Designing a minibinder for a MaoC-like domain-containing protein

The target is a MaoC-like domain-containing protein from Burkholderiales.

Target sequence: MAEKNLLHPGSIMRIRRGPVSTTQLVKYAGASGDFNRIHFDQPFALGAGLKGVIAHGMLTMGFAASCLSEAVGPQVFLKQISARFLSPVWVGDIVDVTATVTEMTATGEALVELEARVGDTSVLRGKATAVLVAASVSAEPQEA

Starting binder: NLLEIKVTFPFPLSSKEKKKALKGFYLNLLSRQKKLKVTFIDKDGNKETFIFTKEEFEKFVNQ

A model of the two together, with the target as the first chain:
């Protein structure tokens, strides 16, 4: 009922991703072209002092960005997203994303704060600007 | 439509690494956009901006 109109100040949207798998990271490496060995080569990652292979930072940003579309639906569009990567995400981790709407602008844009956590550890913080468009395919509105 | 992306990394990225990250952004941030404008920011505030279009992504995927 109210699910399509979650873009209000104070609204909190959450999704969960994972556990992050080695298959997921191999697929992401192939799609992105980012073949740094710490993302798929466990002996290499262990030899570099890591606890195991780690997720690409951009994969975690993708989890964070998808929170709005998962919670609100296809009418939400991002205009801007920013992110700061704070801590590694390891294979096996479960990533909880929280998106909090802090403000609606006069032009109908939602200002959203994003955080991704693994347990009590913040792994990403970011911000997004989103719009809710009632008919995303309506041919509106630019007068020109 | 344009999606603007800003990312801050704690270490420098080469131009090749940035371009690879652009493809990852497109794949992960929903391909409903026609363009991505991505600004990479280092710890000193230096910026480099790239435009990545849907046509460039489709060309890459269909090699």
């Amino acid at each position: 009922m109210a699910e399509k109109n979650l873009l209000h100040p104070g609204s909190i949207m959450r999704i969960r991703r994972g556990p992050v798998s080695t298959t997921q990271l191999v697929k992401y490496a192939g799609a992105s072209g980012d073949f740094n060995r710490i993302h798929f080569d466990q002996p290499f990652a262990l030899g570099a002092g890591l606890k195991g292979v780690i997720a690409h930072g951009m994969l975690t940003m993708g989890f964070a960005a998808s929170c709005l579309s998962e919670a609100v639906g296809p009418q939400v569009f991002l205009k801007q997203i920013s992110a700061r990567f704070l801590s590694p995400v390891w294979v096996g981790d479960i990533v909880d994303v929280t998106a909090t709407v802090t403000e609606m602008t006069a032009t109908g844009e939602a200002l959203v704060e994003l955080e991704a956590r693994v347990g009590d550890t913040s792994v990403l913080r970011g911000k997004a600007t989103a719009v809710l468009v009632a008919a995303s395919v309506s041919a509106e509105p630019q007068e020109a | 439509n344009l999606l603007e992306i800003k990312v801050t990394f704690p270490f420098p990225l080469s131009s090749k690494e940035k371009k690879k990250a652009l493809k990852g952004f497109y794949l992960n941030l929903l391909s409903r956009q026609k363009k991505l404008k991505v600004t990479f920011i280092d710890k000193d505030g230096n910026k480099e901006t790239f435009i990545f279009t849907k046509e460039e992504f489709e060309k890459f995927v269909n090699q």

All structures and binding outcomes here are computed, not measured.

Variant 1. The binder's Ile5, in its first strand, packs against target Ile81. Does I5F make predicted binding weaker or stronger? Result: weaker. The variant cannot be placed on the target with confidence, so its contacts are unknown. A rigid aromatic ring may be too bulky where isoleucine fits.

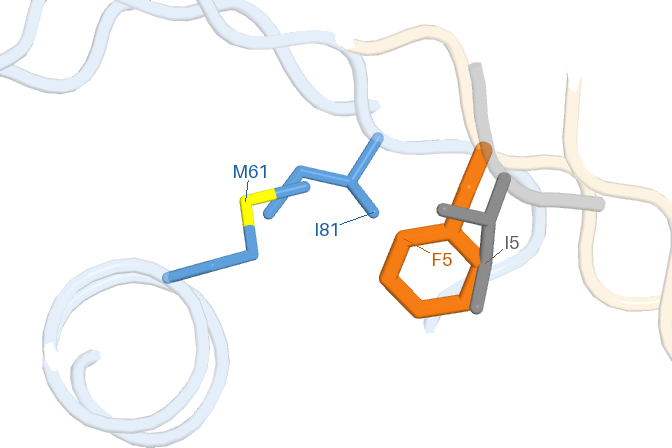
I5F near target Met61 and Ile81, with the old side chain gray, the new one orange and target residues blue. These views use one predicted model apiece and draw its polar contacts as dashes; the text follows the consensus of the predictions, so the two can differ.

Variant 2. Binder Val7, in the strand, touches target Met61 and Phe85, while Leu27, in the first helix, touches target Ala31. What is the net effect of V7R with L27F? Result: a large loss in predicted binding. No reliable pose emerges. Burying arginine's charge among nonpolar side chains is probably costly, though L27F may share the blame.

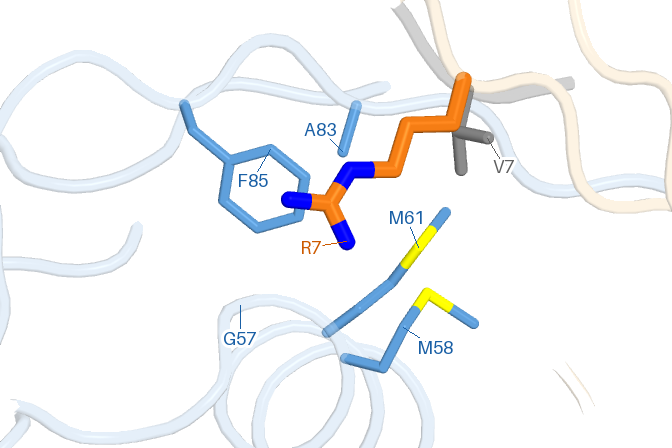
V7R among target Met58, Met61, Ala83 and Phe85.

Variant 3. Lys20 in the binder's helix hydrogen-bonds to the backbone of target Gly33 and rests against Gly33 and Asp34. Is K20R harmful or helpful? Result: neither, by prediction. Arginine repeats these contacts, as another long, positive side chain might, although binder Arg32 loses a hydrogen bond to the backbone of target Val76. The starting binder remains the working design.

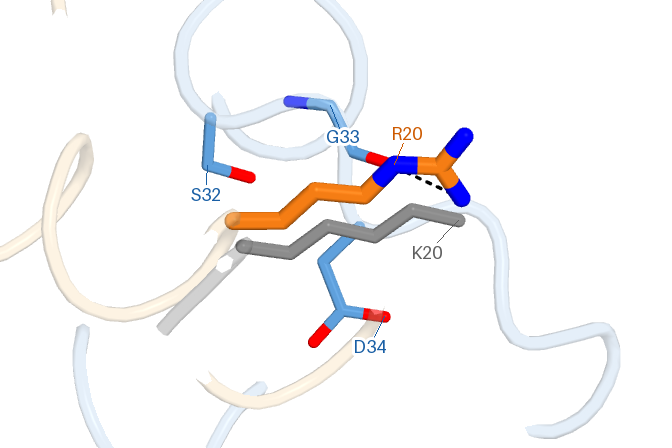
K20R beside target Ser32, Gly33 and Asp34.

Variant 4. The binder's loop residues Asn1 and Lys34 have no lasting contact with the target. Would a variant with N1S and K34Q bind less well than the working design? Result: no, it is predicted to bind better, and both edits are kept. Ser1 hydrogen-bonds to target Glu143, including through its backbone, and Gln34 packs against the same residue. Binder Gln33 gains a hydrogen bond to the backbone of target Leu78, while Arg32 loses its bond to target Val76. The added polar contacts may explain the gain, but neither edit can claim it alone.

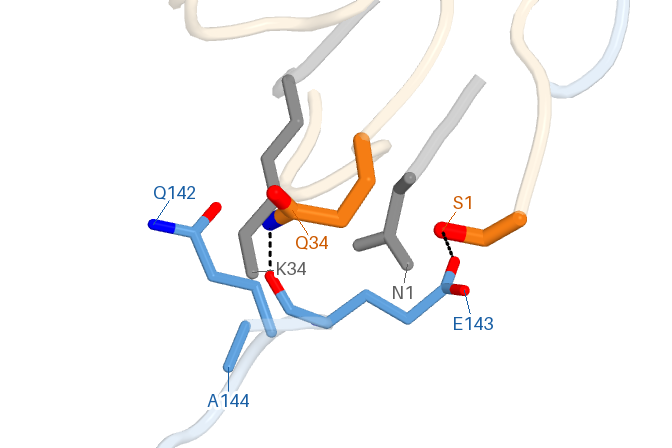
N1S and K34Q near target Gln142, Glu143 and Ala144.

Variant 5. Binder Val7 now lies against target Met58, Met61 and Phe85. Is the binder with V7L expected to be weaker or stronger? Result: neither, so valine stays. Leucine touches the same residues, and binder Pro10 reaches target Phe85. However, binder Phe25 loses a backbone hydrogen bond to target Tyr28 and its packing on Gly62 and Ala65. The gains and losses may cancel.

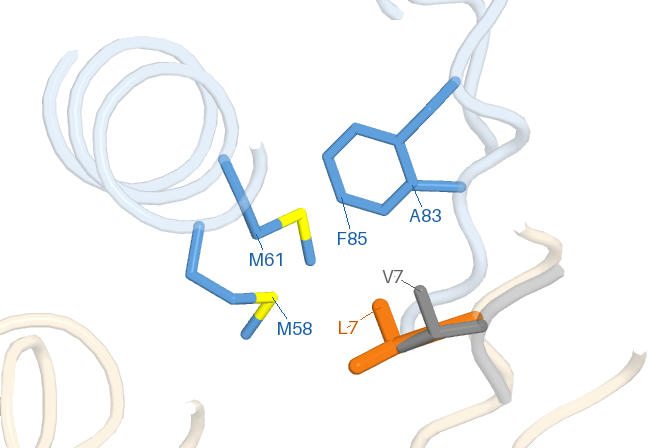
V7L among target Met58, Met61, Ala83 and Phe85.

Variant 6. Binder Leu3 packs against target Leu78 and Lys79. Binder Glu4 pairs backbone to backbone with target Lys79 and Ile81 and touches Gln80, and the loop residue Leu30 touches target Ser69. What is the net effect of L3Y, E4K and L30F? Result: a large predicted loss in binding. The model finds no convincing arrangement. Two bulkier rings could crowd the interface, and a positive charge near target Lys79 could be repelled, but these effects cannot be separated.

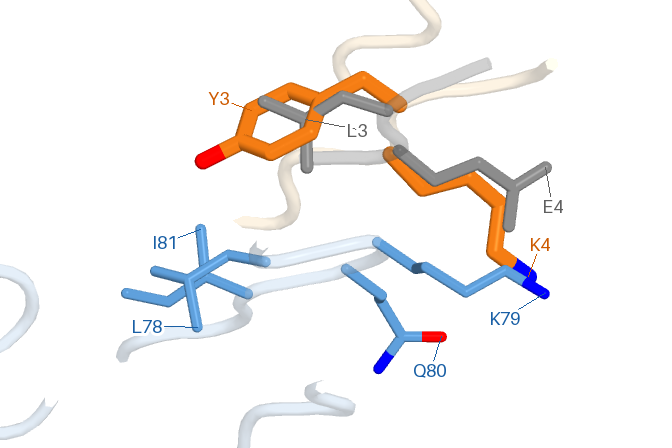
L3Y and E4K alongside target Leu78, Lys79, Gln80 and Ile81.

Variant 7. Next to Glu4 and its backbone pairing, binder Ile5 touches target Ile81, and Lys6 pairs with the backbone of target Ile81 and Ala83 while touching Ser82. Is combining E4D, I5M and K6L harmful or helpful? Result: harmful, the prediction suggests. The binder's position becomes uncertain. Aspartate favors strands less than glutamate, and methionine lacks isoleucine's strand-friendly branching, so the pairing may suffer, though no single edit is shown to be responsible.

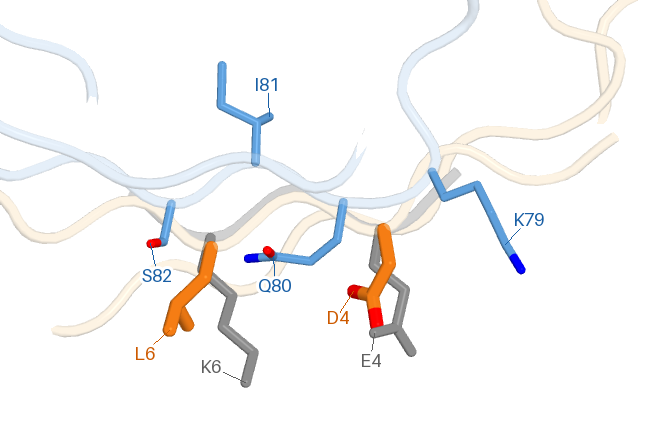
K6L and E4D alongside target Lys79, Gln80, Ile81 and Ser82.

Variant 8. Further along the binder's strand, Thr8 makes a backbone hydrogen bond with target Ala83 and packs against Arg84. Would the T8Y variant bind less well? Result: no, its computed binding is better, and it becomes the working design. Tyr8 has the same partners, while binder Lys20 loses touch with target Asp34. The likely advantage is a broad aromatic face that can lie along the arginine, covering more of it than threonine can.

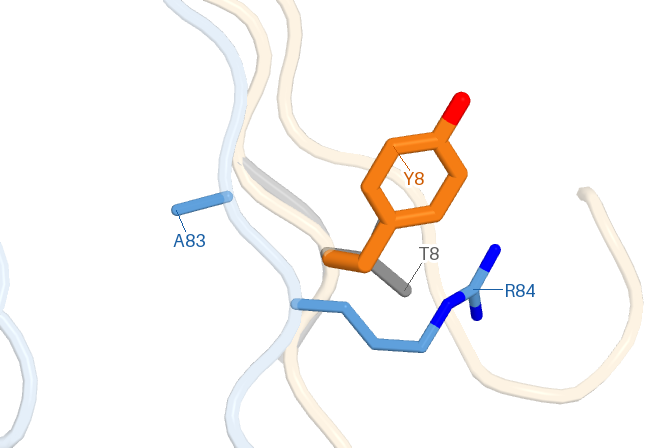
T8Y beside target Ala83 and Arg84.

Variant 9. Binder Phe9 touches target Met58 and Phe85, Leu27 touches target Ala31, and Gln33 hydrogen-bonds to the backbone of target Leu78. Do F9L, L27A and Q33M make predicted binding weaker or stronger? Result: neither, and the edits are not kept. None of the new residues holds a steady contact with the target. The contacts do not explain why losing so much costs so little.

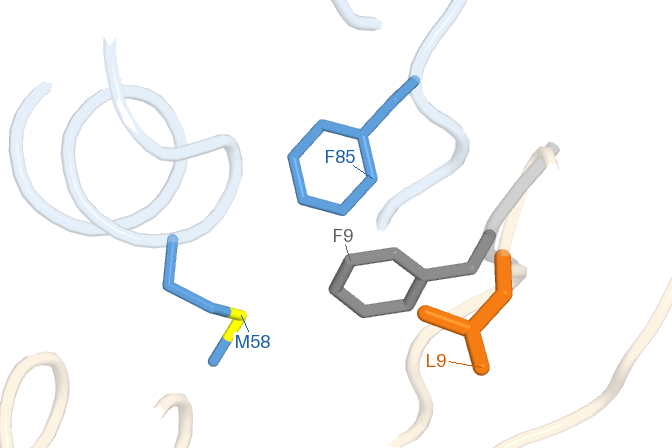
F9L near target Met58 and Phe85.

Variant 10. Binder Leu3 rests on target Leu78 and Lys79, and Lys20 touches target Gly33 and hydrogen-bonds to its backbone. What is the net effect of L3I with K20G? Result: a large loss in modelled binding. There is no trustworthy pose to inspect. Glycine removes a side chain and tends to loosen a helix, while isoleucine changes the shape at position 3. Either could matter.

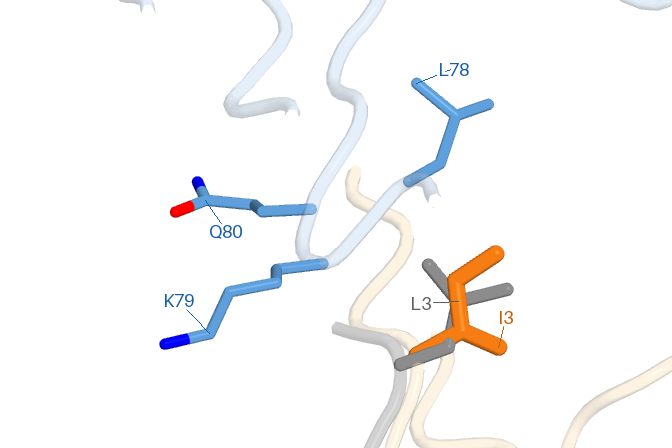
L3I near target Leu78, Lys79 and Gln80.

Variant 11. Is L3I on its own, replacing the leucine that meets target Leu78 and Lys79, harmful or helpful? Result: very harmful, by prediction. Again the binder finds no dependable placement, so this edit suffices for a large loss without K20G. Leucine and isoleucine have the same atoms, but isoleucine branches closer to the backbone. The site seems to select for shape as well as hydrophobicity.

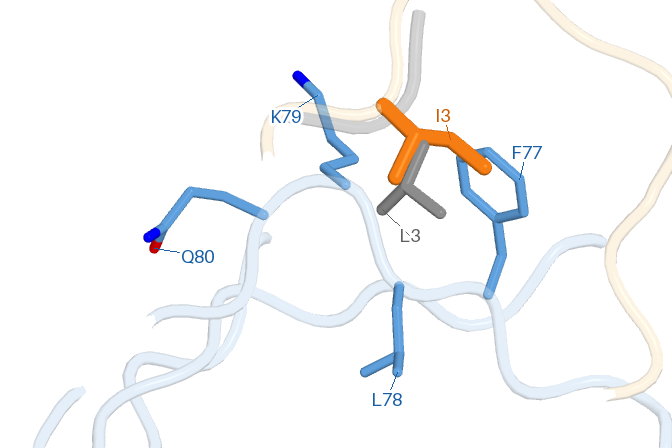
L3I beside target Phe77, Leu78, Lys79 and Gln80.

Variant 12. Binder Val7 still touches target Met58, Met61 and Phe85, but its neighbor is now Tyr8. Would V7L bind less well in this setting? Result: no, it is predicted to bind better, and it is carried forward. The binder shifts, and Leu7 touches target Met58 and Phe85 but not Met61. Binder Glu4 leaves target Gln80, Phe9 leaves target Met58, and Lys20 loses its hydrogen bond to target Gly33. These losses do not explain a gain. Since the same edit was neutral before T8Y, its value seems to depend on its neighbor.

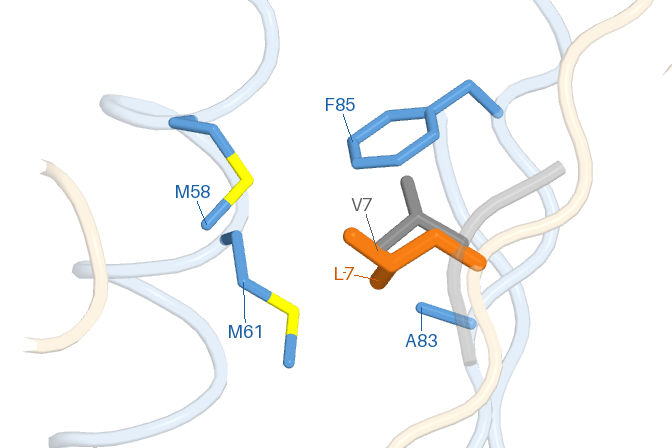
V7L with target Met58, Met61, Ala83 and Phe85.

Variant 13. In the binder's helix, Lys20 now packs against target Asp34, and Lys23 against target Ser32. Is the binder with K20S and K23R expected to be weaker or stronger? Result: weaker. Ser20 makes no lasting contact and Arg23 only grazes Ser32, although binder Leu3 picks up target Lys79. Losing a long, positive side chain near aspartate is a plausible cause, consistent with arginine being tolerated at position 20, but K23R may contribute.

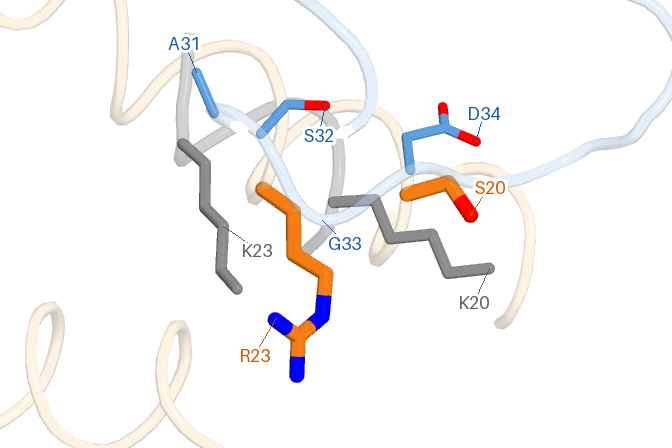
K20S and K23R near target Ala31, Ser32, Gly33 and Asp34.

Variant 14. Along the same helix, binder Ala21 just brushes target Met58, Phe25 packs against it, and Asn28 has only a glancing contact with target Gly62. What is the net effect of A21H, F25L and N28I? Result: a net gain in predicted binding, and all three join the working design. His21 and Leu25 both pack against Met58, and Ile28 against target Met61 and Gly62. Binder Leu3 and Glu4 also regain target Lys79 and Gln80, respectively. Together, the edits probably cover this nonpolar target helix better.

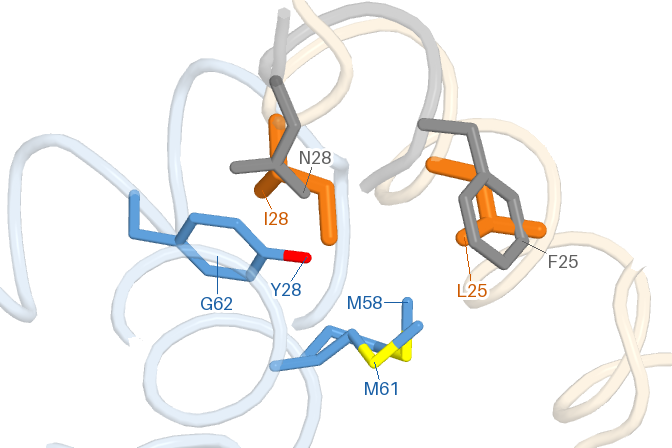
N28I and F25L facing target Tyr28, Met58, Met61 and Gly62.

Variant 15. Binder Phe9 now touches only target Phe85. Is F9L alone harmful or helpful? Result: harmful, according to the model. Leu9 has no steady partner, binder Lys20 comes away from target Gly33 and Asp34, and Leu27 from target Ser32. Ring-to-ring packing may help seat this version of the binder. F9L was part of a neutral combination in variant 9, so its cost may depend on the surrounding residues.

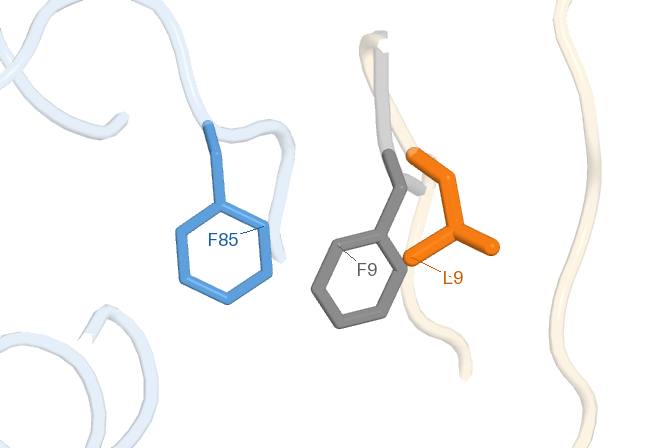
F9L beside target Phe85.

Variant 16. Binder Lys6 pairs with the backbone of target Ile81 and Ala83 and touches Ser82, while Ile28 lies against target Met61 and Gly62. Would a variant with K6S and I28Y bind less well? Result: yes, less well in the prediction. Ser6 preserves the contacts of lysine. The binder's new tyrosine keeps target Gly62 but trades Met61 for the target's Tyr28 and Leu59. The ring may fit less snugly than isoleucine, though serine could also weaken the strand.

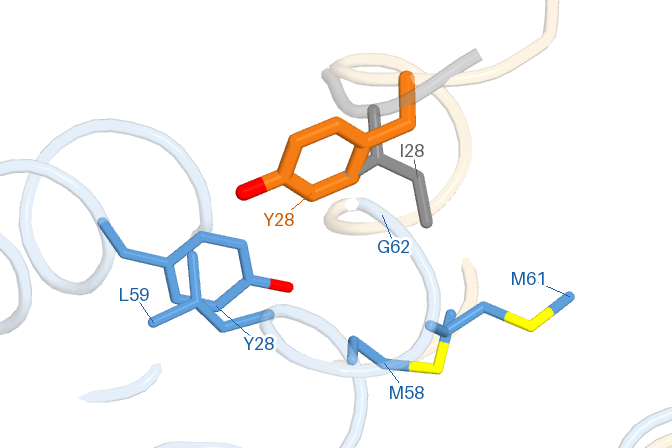
I28Y among target Tyr28, Met58, Leu59, Met61 and Gly62.

Variant 17. Binder Glu4 pairs with the backbone of target Lys79 and Ile81 and touches Gln80, and Leu25 packs against target Met58. Do E4R and L25Q make predicted binding weaker or stronger? Result: much weaker. Arg4 keeps the same contacts, but Gln25 only skims target Tyr28 and Met58. Binder Pro10 loses target Phe85, and Lys20 loses target Gly33 and Asp34. A polar amide probably suits the methionine poorly, and arginine may be repelled by target Lys79. Their shares are unknown.

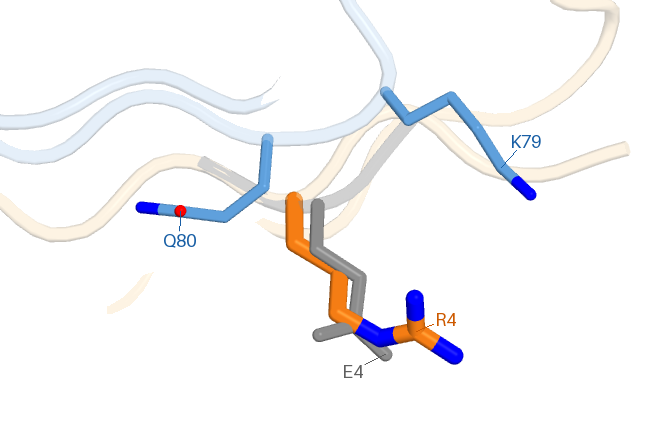
E4R beside target Lys79 and Gln80.

The best design overall is variant 14, which carries N1S, V7L, T8Y, A21H, F25L, N28I and K34Q. Its modelled interface is confident, and it is predicted to bind far better than the starting binder.

Final binder: SLLEIKLYFPFPLSSKEKKKHLKGLYLILLSRQQKLKVTFIDKDGNKETFIFTKEEFEKFVNQ

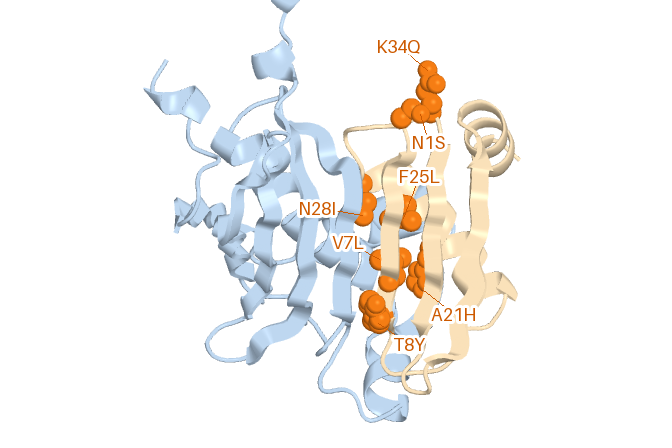
The whole final complex, with the target pale blue, the binder pale orange and side chains that differ from the start as orange spheres.

What does this target want from a binder? The predictions favor a strand whose positions 4, 6 and 8 pair through the backbone with target Lys79, Ile81, Ala83 and Phe85. Along it, they favor leucine at 3 against target Leu78, isoleucine at 5 against Ile81, tyrosine at 8 against Arg84, and, with that tyrosine present, leucine at 7 against Met58, Met61 and Phe85. Phenylalanine at 9 is preferred against Phe85 in the final design.

On the binder's helix, the predictions favor His21, Leu25 and Ile28 as a group covering target Met58, Met61 and Gly62, with lysine or arginine at 20 near target Asp34. Ser1 and Gln34 help as a pair, although their contacts with target Glu143 do not persist in the final model.

The clearest things to avoid are isoleucine at 3 and phenylalanine at 5, each predicted to hurt on its own. Combined edits also argue, less firmly, against positive charge at 4 or 7, a very short side chain at 20, a polar one at 25 and a bulky ring at 28.